# Design review: a nanobody against a Sedimentibacter PBECR2 nuclease fold domain-containing protein

Target sequence: MSEKFDIDNVVENVYELGLLKLSIIELLGIEAQESKILISKDKITYTKKHCKDYSCYDEFKLHTEAAPEIIESPDYVGIHPKGDSIVFIKEISKNVLVAVRLSNTDKKWVKTIYPITDAKLNNYIRSGRLKKVDK

Starting nanobody (VHH): QVQLQESGGGLVQPGGSLRLSCAASGSIFSNDLVGWYRQAPGKQREPVAISPDDDSTMYAEPVKGRFTISRDNAQNKVYLQMNSLKPEDTAVYYCWLVDDEIERLSWGQGTQVTVSS

Backbone model:
């Protein structure tokens, strides 16, 4: 089960945000196994680099702490153009992208969490880089 | 690992001002993240101010308009100018830094700020 985290009060060195599910692996057509998706304490703090992409700190906090929800029930998934990560995208108020580093193990680490503009999202959709996740 | 040491805390009357300093043992680069948290007795730690890079700042709502974060990368220092202080601002203030390249977090030891008549 996914763990909720408070970006202002990180007590654990690692949080389990969710799973890379078999259904997502099959949808993407990639060679991977069902994996835990994890975020480190240092990465949680580093994601504050993206606070400037929001109008206020509370908006940044709300969207960033939605990462477990984004992983659990994304609107879109895909492979980043560089080929090094799986992306999970969900509309909270803004569209938020969670990038998860590909690995050969059953643990996948969050690389970055940031809001994606409508223009960039539409570009990814039109280029065929994203698969819509049916609910 | 960069070491951080805060100074400039103390006792001040409501409406007063303080300037906190945070000295880093190594270089602060333009894209490094720096910021301040505070923790009052019996409360959770809370954000105060963040400077994600040389050109950007963001403030927690309770301090917006009263506090200003700044940095002097040449002197390896981060500052927090605190104006119009209120009793609610009483806390231990911690500076922190994340190296943008290796993403490693460093914390200071904290400095006590007490706002009381």
């Amino acid at each position: 089960m996914s763990e909720k985290f408070d970006i202002d009060n990180v007590v654990e060195n690692v949080y389990e945000l969710g799973l890379l599910k078999l259904s997502i692996i099959e949808l993407l057509g990639i060679e991977a196994q069902e994996s835990k998706i994890l975020i480190s304490k240092d990465k949680i703090t580093y994601t504050k680099k993206h606070c400037k992409d929001y109008s206020c700190y509370d908006e940044f906090k709300l969207h960033t702490e939605a990462a477990p929800e984004i992983i659990e029930s994304p609107d879109y998934v895909g492979i980043h153009p560089k080929g090094d990560s799986i992306v999970f995208i969900k509309e909270i108020s803004k569209n938020v992208l969670v990038a998860v580093r590909l690995s050969n193990t059953d643990k996948k680490w969050v690389k970055t969490i940031y809001p994606i503009t409508d223009a960039k999202l539409n570009n990814y959709i039109r280029s065929g880089r994203l698969k819509k996740v049916d609910k | 690992q960069v070491q951080l040491q805060e100074s400039g805390g103390g006792l001040v009357q409501p409406g007063g001002s303080l300037r906190l300093s945070c000295a880093a043992s190594g270089s602060i680069f333009s894209n490094d993240l720096v910021g301040w948290y505070r923790q009052a007795p019996g409360k959770q730690r809370e954000p105060v101010a963040i400077s994600p890079d040389d050109d950007s700042t963001m403030y927690a709502e309770p301090v917006k308009g009263r506090f200003t974060i700044s940095r002097d990368n040449a002197q390896n220092k981060v500052y927090l100018q605190m104006n119009s202080l209120k009793p609610e601002d009483t806390a231990v203030y911690y500076c922190w830094l994340v190296d943008d390249e290796i993403e490693r977090l460093s914390w200071g030891q904290g400095t006590q700020v007490t706002v009381s008549s």

The site is largely helical and rich in lysine. Target residues D42, K43, T45, Y46, K48, K49, C51, K52 and Y57 lie in helices, while D8, N9 and C56 come from loops. Numbering runs sequentially along each chain, without an antibody scheme.

In the starting nanobody, CDR1 lies against target Y46, K48 and K49, CDR2 reaches from target K48 to Y57, and CDR3 covers the stretch from target K43 to K49. The framework also takes part, with binder Y37 hydrogen bonding to target D8 and K48.

All structures and effects on binding here come from a structure prediction model, so they are plausible estimates and not measurements. Each design is made from the incumbent, the best design so far, and compared with it.

## CDR3 along the target helix

D100E, in CDR3, gives a poorer predicted binder than the starting nanobody. The aspartate hydrogen bonds to target Y46 and forms a salt bridge with target K49. Glutamate keeps both interactions and adds packing against that tyrosine, so the contacts do not explain the loss. The longer chain may be harder to hold in place.

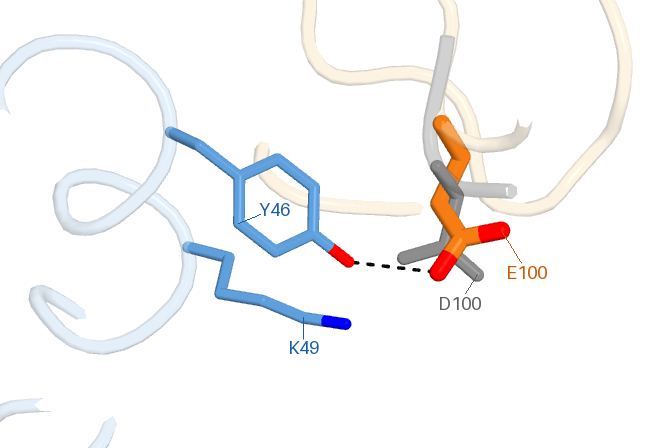
D100E beside target Y46 and K49, with the old side chain in gray, the new one in orange and target residues in blue. Only one of the repeated predictions is pictured each time, with dashes for its possible hydrogen bonds; only those that persist from model to model count as bonds in the text.

Combining Y59R in CDR2 with D100W and E103D in CDR3 is expected to make a much weaker binder. In the incumbent, Y59 only grazes target Y57, while D100 and E103 pair with target K49 and K43. The variant cannot be placed reliably on the target. Removing one acid and shortening the other plausibly disrupts both salt bridges, although no single edit can be blamed.

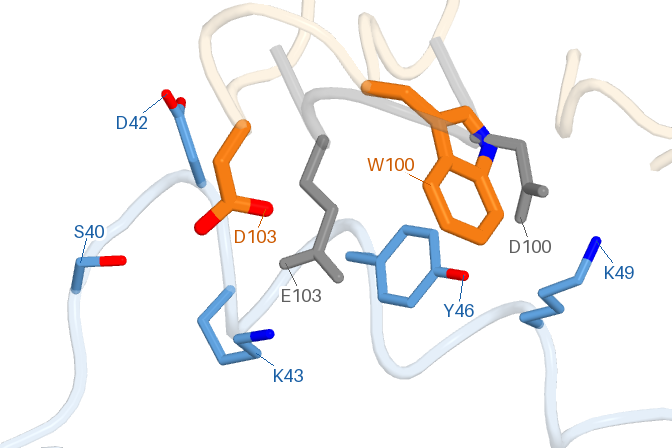
D100W and E103D, overlaid on the earlier pose near target K43, Y46 and K49.

With L105Y alone, the nanobody is a far poorer predicted binder. This CDR3 leucine rests against target T45, and with tyrosine there is no trustworthy docking arrangement. The space beside the helix may suit a compact aliphatic group better than a long, rigid ring.

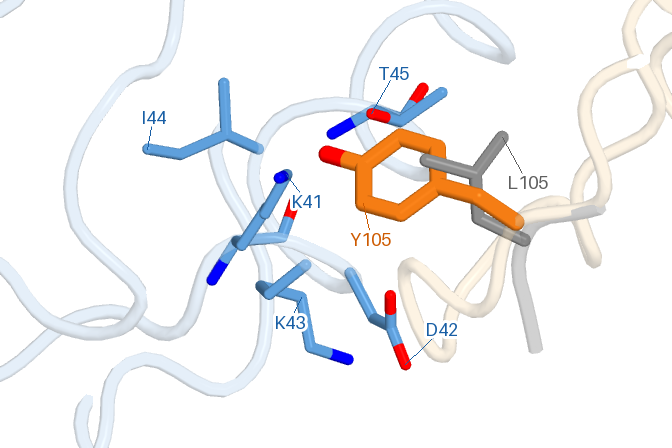
L105Y, overlaid on the earlier pose beside target residues K41 through T45.

## CDR1 and CDR3 around target T45 and K49

The next design pairs N31E in CDR1 with W96T in CDR3 and is expected to be a much weaker binder. N31 has a backbone hydrogen bond with target K49, and W96 lies across target T45 and K48. No dependable complex emerges after the edits. Threonine offers far less surface than tryptophan, which could leave a gap, but this design does not separate the two changes.

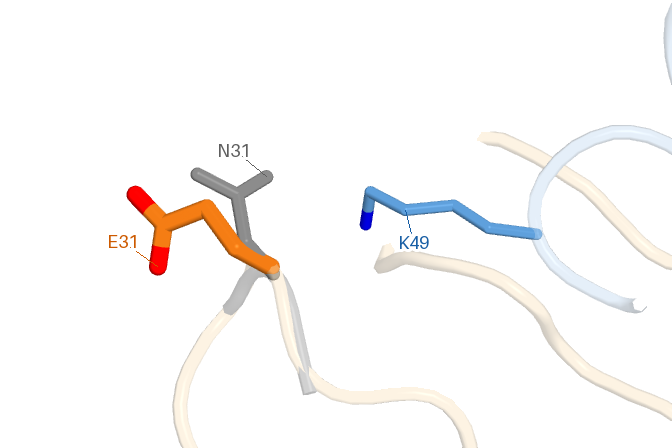
N31E, overlaid on the earlier pose next to target K49.

N31P together with L105R yields a poorer predicted binder. The hydrogen bond from position 31 to target K49 disappears, and proline makes no lasting contact in its place. Where leucine sat against target T45, arginine forms a salt bridge with target D42, and the nanobody docks differently. The new charge pair apparently fails to make up for the original fit.

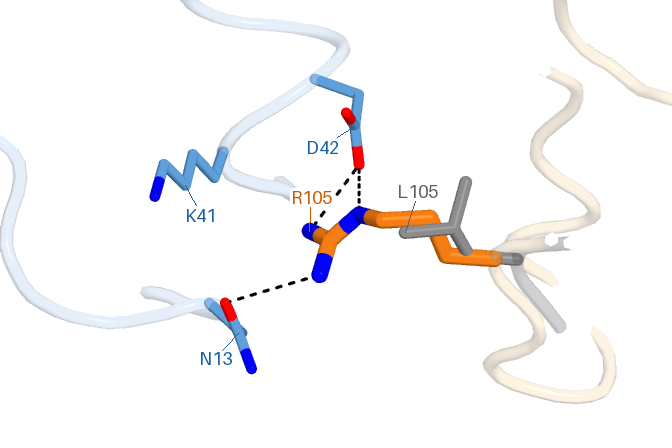
L105R near target N13, K41 and D42, with the old binder overlaid on the new pose.

N31D by itself is expected to give a far weaker binder. Although aspartate is nearly the same shape as asparagine, it loses the backbone hydrogen bond with target K49 and finds no stable partner. Framework R45 also loses its backbone hydrogen bond with target N9. The short side chain may be unable to bring its charge to the lysine.

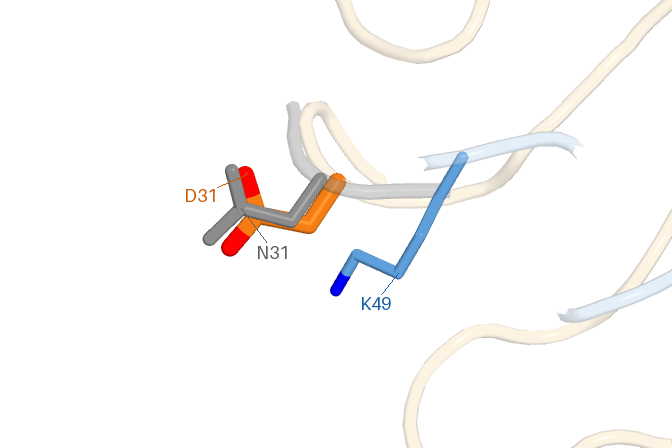
N31D shown with target K49.

## CDR1 and CDR2 from target Y46 to K52

S56R, in CDR2, makes a poorer predicted binder. Arginine keeps serine's contact with target K52 and adds a hydrogen bond to its backbone. Other contacts appear, including binder L33 with target C51, but L33 leaves target Y46 and K48, and binder I50 also leaves K48. The gain at the edge seems to come at the expense of central packing.

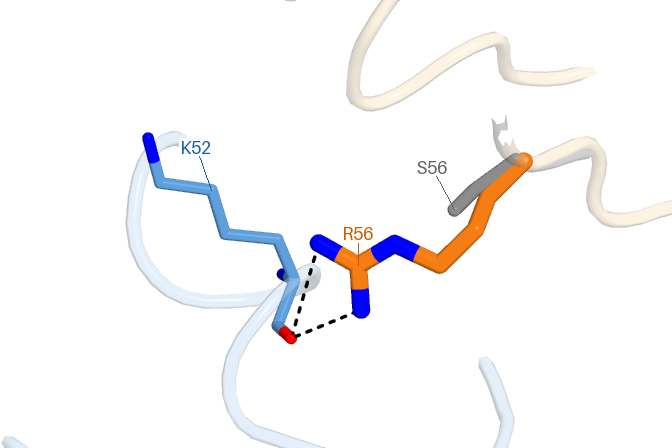
S56R beside target K52, with the old binder overlaid on the new pose.

The CDR1 edit L33R is expected to produce a much weaker binder. Leucine nestles among target Y46, K48 and K49, whereas the arginine variant has no convincing placement. The ring and the lysine stems offer a nonpolar surface bordered by positive charge, probably a poor setting for a long cationic side chain.

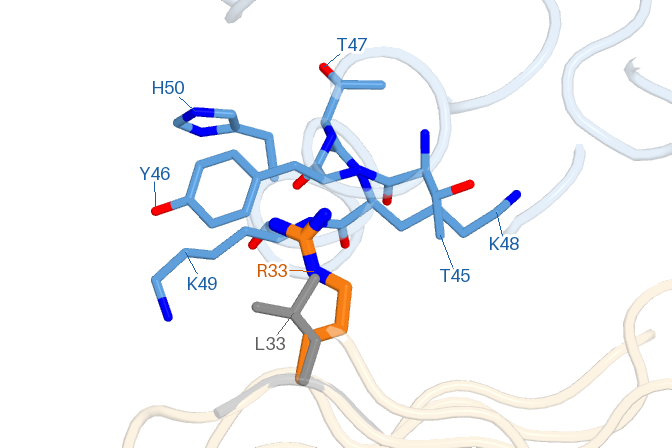
L33R, overlaid on the earlier pose among target Y46, K48, K49 and their neighbors.

P52L, in CDR2, is a far poorer predicted binder. Proline fits against target K49 and C51 and makes a backbone hydrogen bond with that lysine. With leucine, the position of the nanobody becomes uncertain. Proline's compact ring likely holds the loop in the shape these contacts require.

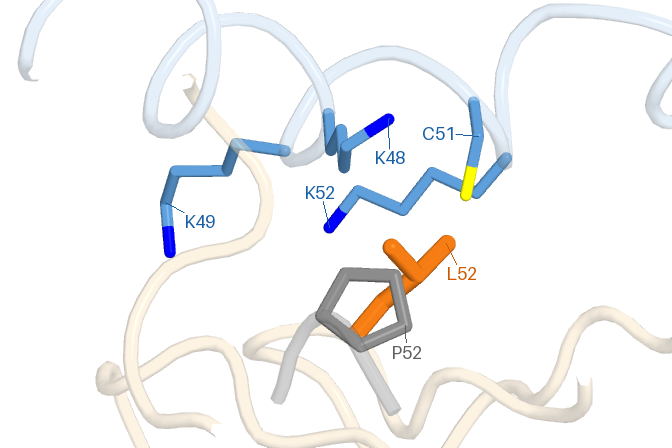
P52L, overlaid on the earlier pose by target K48, K49, C51 and K52.

L33I with S56H is expected to be a stronger binder, and it replaces the starting nanobody as the incumbent. Isoleucine meets the same target residues as leucine, Y46, K48 and K49, and histidine lies against target K52 as serine did. Framework Y37 stops packing against target K48. With no new partners to account for the gain, a closer fit is a reasonable guess, and either edit could be responsible.

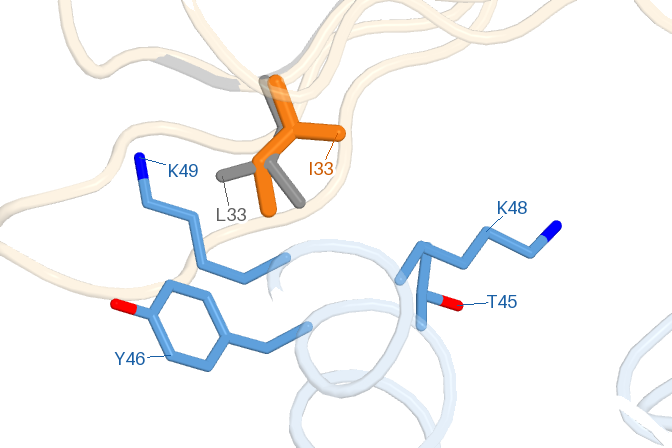
L33I among target T45, Y46, K48 and K49.

## CDR3 near target Y46

On this new background, D100E again gives a poorer predicted binder. As before, glutamate retains the hydrogen bond to target Y46 and the salt bridge to target K49 while adding contact with the ring. The repeated result suggests that side-chain length matters here as well as charge.

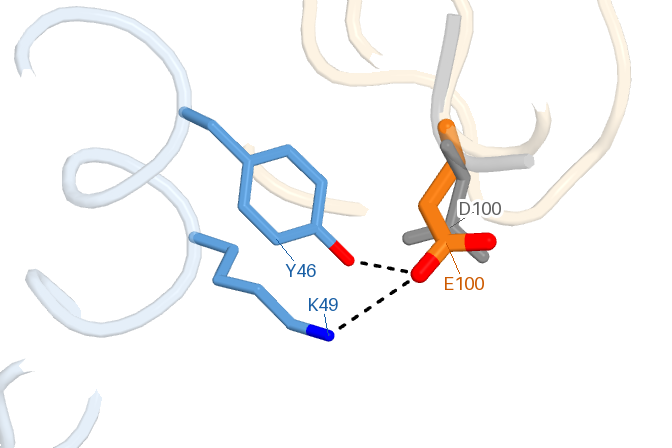
D100E with target Y46 and K49.

The combination of H56S, V98F and I102T is expected to be a much weaker binder. In the incumbent, H56 touches target K52, V98 sits against target T45 and Y46, and I102 has no persistent contact. The variant has no reliable bound arrangement. Since serine at 56 is compatible with the starting complex, crowding by phenylalanine is the likeliest cause, though that edit is not isolated.

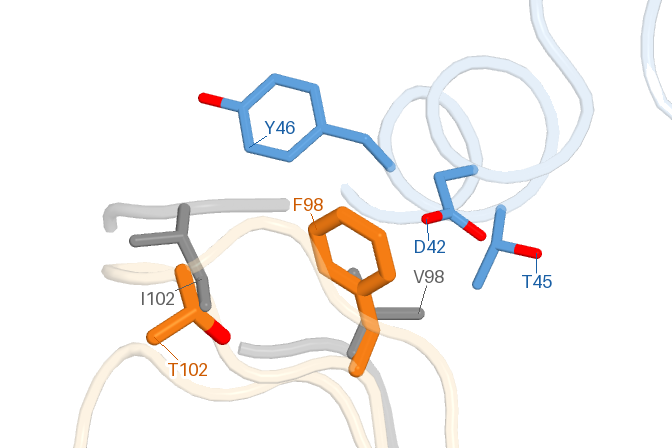
V98F and I102T near target D42, T45 and Y46.

I102T alone is a better predicted binder and becomes the incumbent. Neither side chain at this CDR3 position steadily touches the target, although binder Y37 regains its packing against target K48. The benefit looks indirect, perhaps because a small polar residue suits this part of the loop. It also points away from I102T as the cause of the previous loss.

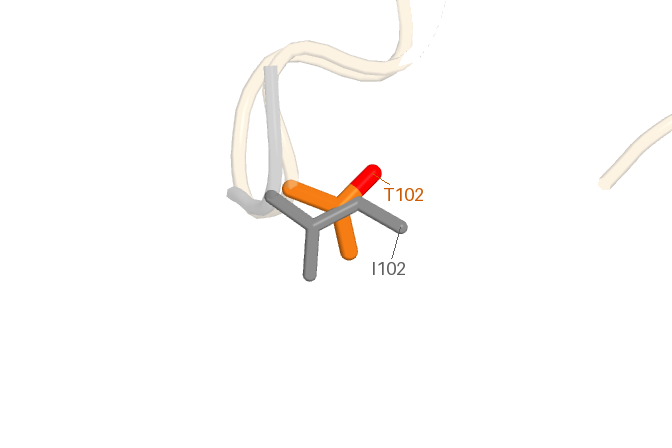
I102T, with no target residue close enough to be drawn.

## CDR1 and CDR2 from target K48 to Y57

F29G and N31E in CDR1, together with Y59A in CDR2, are expected to give a stronger binder, and all three are carried forward. Position 29 has no stable target contact before or after. Glutamate at 31 keeps the backbone hydrogen bond with target K49 and adds a salt bridge to it. Alanine at 59 gives up a glancing contact with target Y57.

Elsewhere, binder I50 leaves target Y57, and binder Y37 loses its packing on target K48 and a hydrogen bond to the backbone of target I7. The new salt bridge is an attractive explanation for the gain, since glutamate reaches farther than aspartate, but the three edits share the credit. The result also makes W96T the likelier problem in its earlier pairing with N31E.

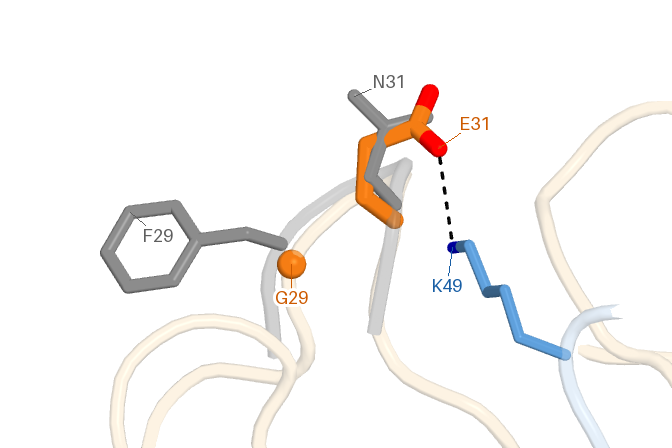
N31E and F29G, shown with target K49.

P52F makes a much poorer predicted binder. Phenylalanine still touches target K49, C51 and K52, but the backbone hydrogen bond with K49 is gone. Binder I50 shifts from target C51 to Y57, and binder H56 loses target K52, while binder Y37 regains packing on target K48. As with leucine, a bulkier residue in place of proline probably disturbs the seating of CDR2.

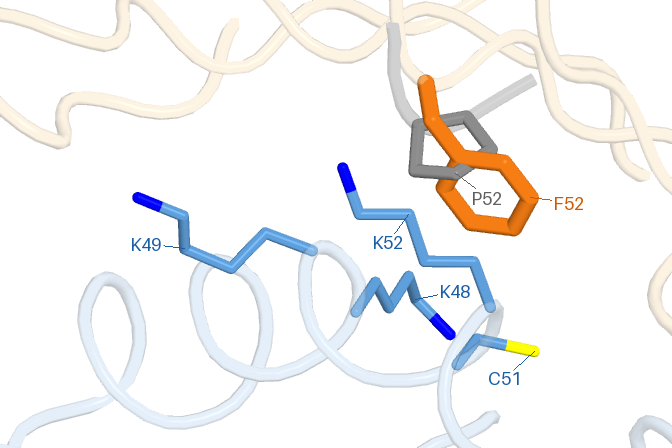
P52F against target K48, K49, C51 and K52.

D54E with A59Y, both in CDR2, leaves predicted binding about the same, so the incumbent stays. Neither acid at 54 engages the target consistently. Tyrosine at 59 brushes target Y57 again, and binder I50 recovers its contact with that ring. Unless the edits offset each other, these contacts appear to matter little.

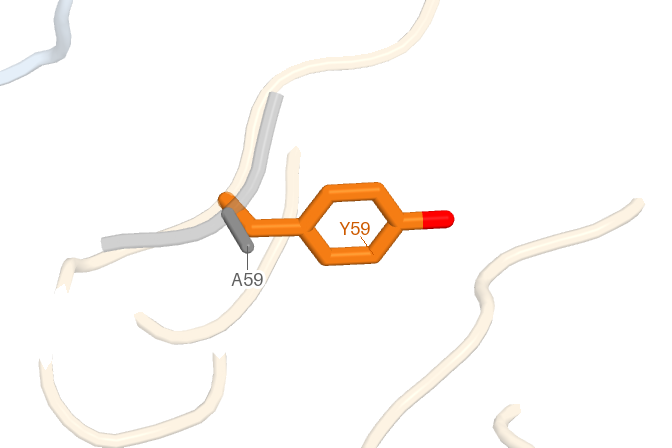
A59Y, with no target residue near enough to be drawn.

I50Q, also in CDR2, is expected to be a weaker binder. Isoleucine lies against target K48 and C51. Glutamine hydrogen bonds to that lysine and touches target Y57 but leaves C51, while binder W96 gains contact with target T45. The hydrogen bond may not repay the cost of taking a polar amide out of water and losing nonpolar contact with the cysteine.

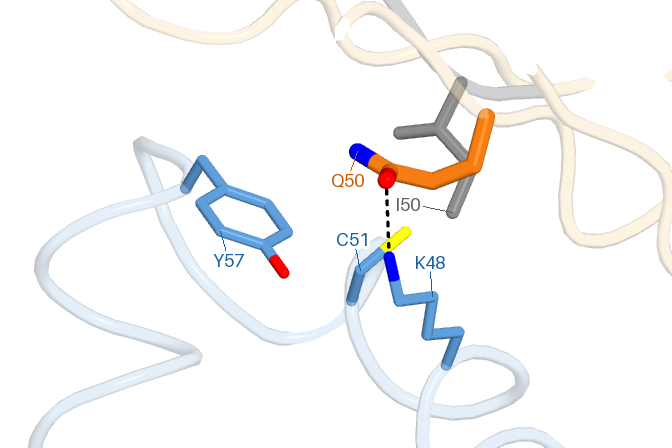
I50Q with target K48, C51 and Y57.

I33V with H56Y is a poorer predicted binder. Valine keeps contact with target K49 but no longer reaches target Y46 or K48, while tyrosine lies against target K52 much as histidine does. The lost packing suggests that valine is too small, although tyrosine may contribute to the result.

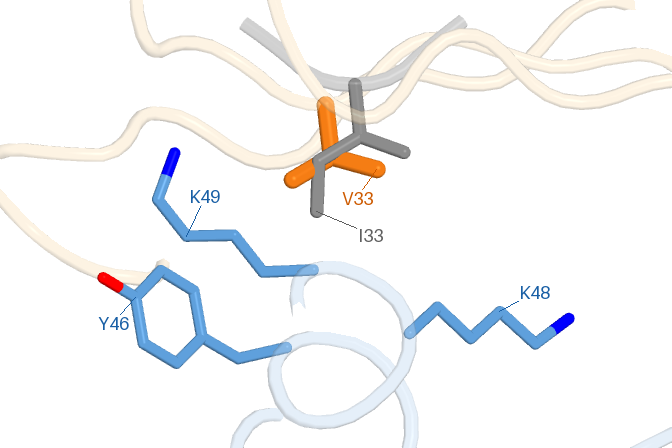
I33V beside target Y46, K48 and K49.

## The whole interface

The best design carries F29G, N31E, L33I, S56H, Y59A and I102T. It is expected to be a far stronger binder than the starting nanobody, and its interface is predicted with confidence.

Final sequence: QVQLQESGGGLVQPGGSLRLSCAASGSIGSEDIVGWYRQAPGKQREPVAISPDDDHTMAAEPVKGRFTISRDNAQNKVYLQMNSLKPEDTAVYYCWLVDDETERLSWGQGTQVTVSS

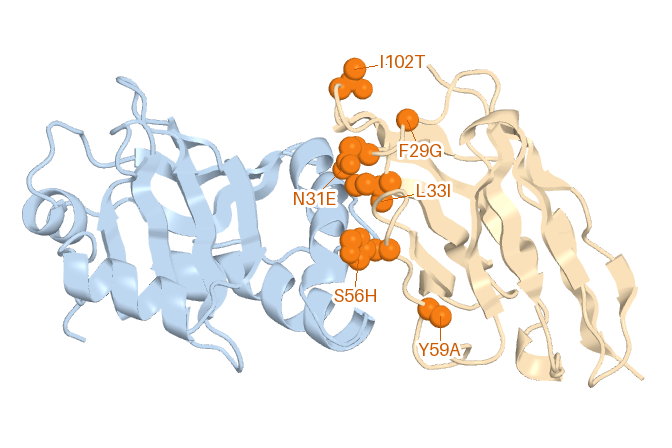
The final complex, with the target in pale blue, the binder in pale orange and side chains that differ from the start as orange spheres.

The predictions favor a closely fitted nonpolar center. Binder position 33 suits an aliphatic residue large enough to reach target Y46, K48 and K49. Isoleucine at 50 and proline at 52 cover target C51, with proline also preserving a backbone hydrogen bond to target K49. In CDR3, W96 against target K48, and V98 and L105 against target T45, are best retained, though only L105 is tested alone. Binder Y37, P47 and M58 also form part of the interface, but their preferences are untested.

Around that center, the predictions favor acids that reach the target's lysines: binder E31 and D100 for K49, D53 for K52, and E103 for K43. Length appears to matter, with aspartate preferred at 100 and glutamate the better-supported acid at 31. Histidine is a reasonable choice at binder position 56, and threonine is favored at 102 despite having no steady contact.

The predictions disfavor replacing binder P52, putting arginine at 33 or 56, making 50 polar, and adding an aromatic ring at 105 or, probably, at 98. An extra hydrogen bond or salt bridge is not expected to strengthen binding to this target when it displaces the central packing.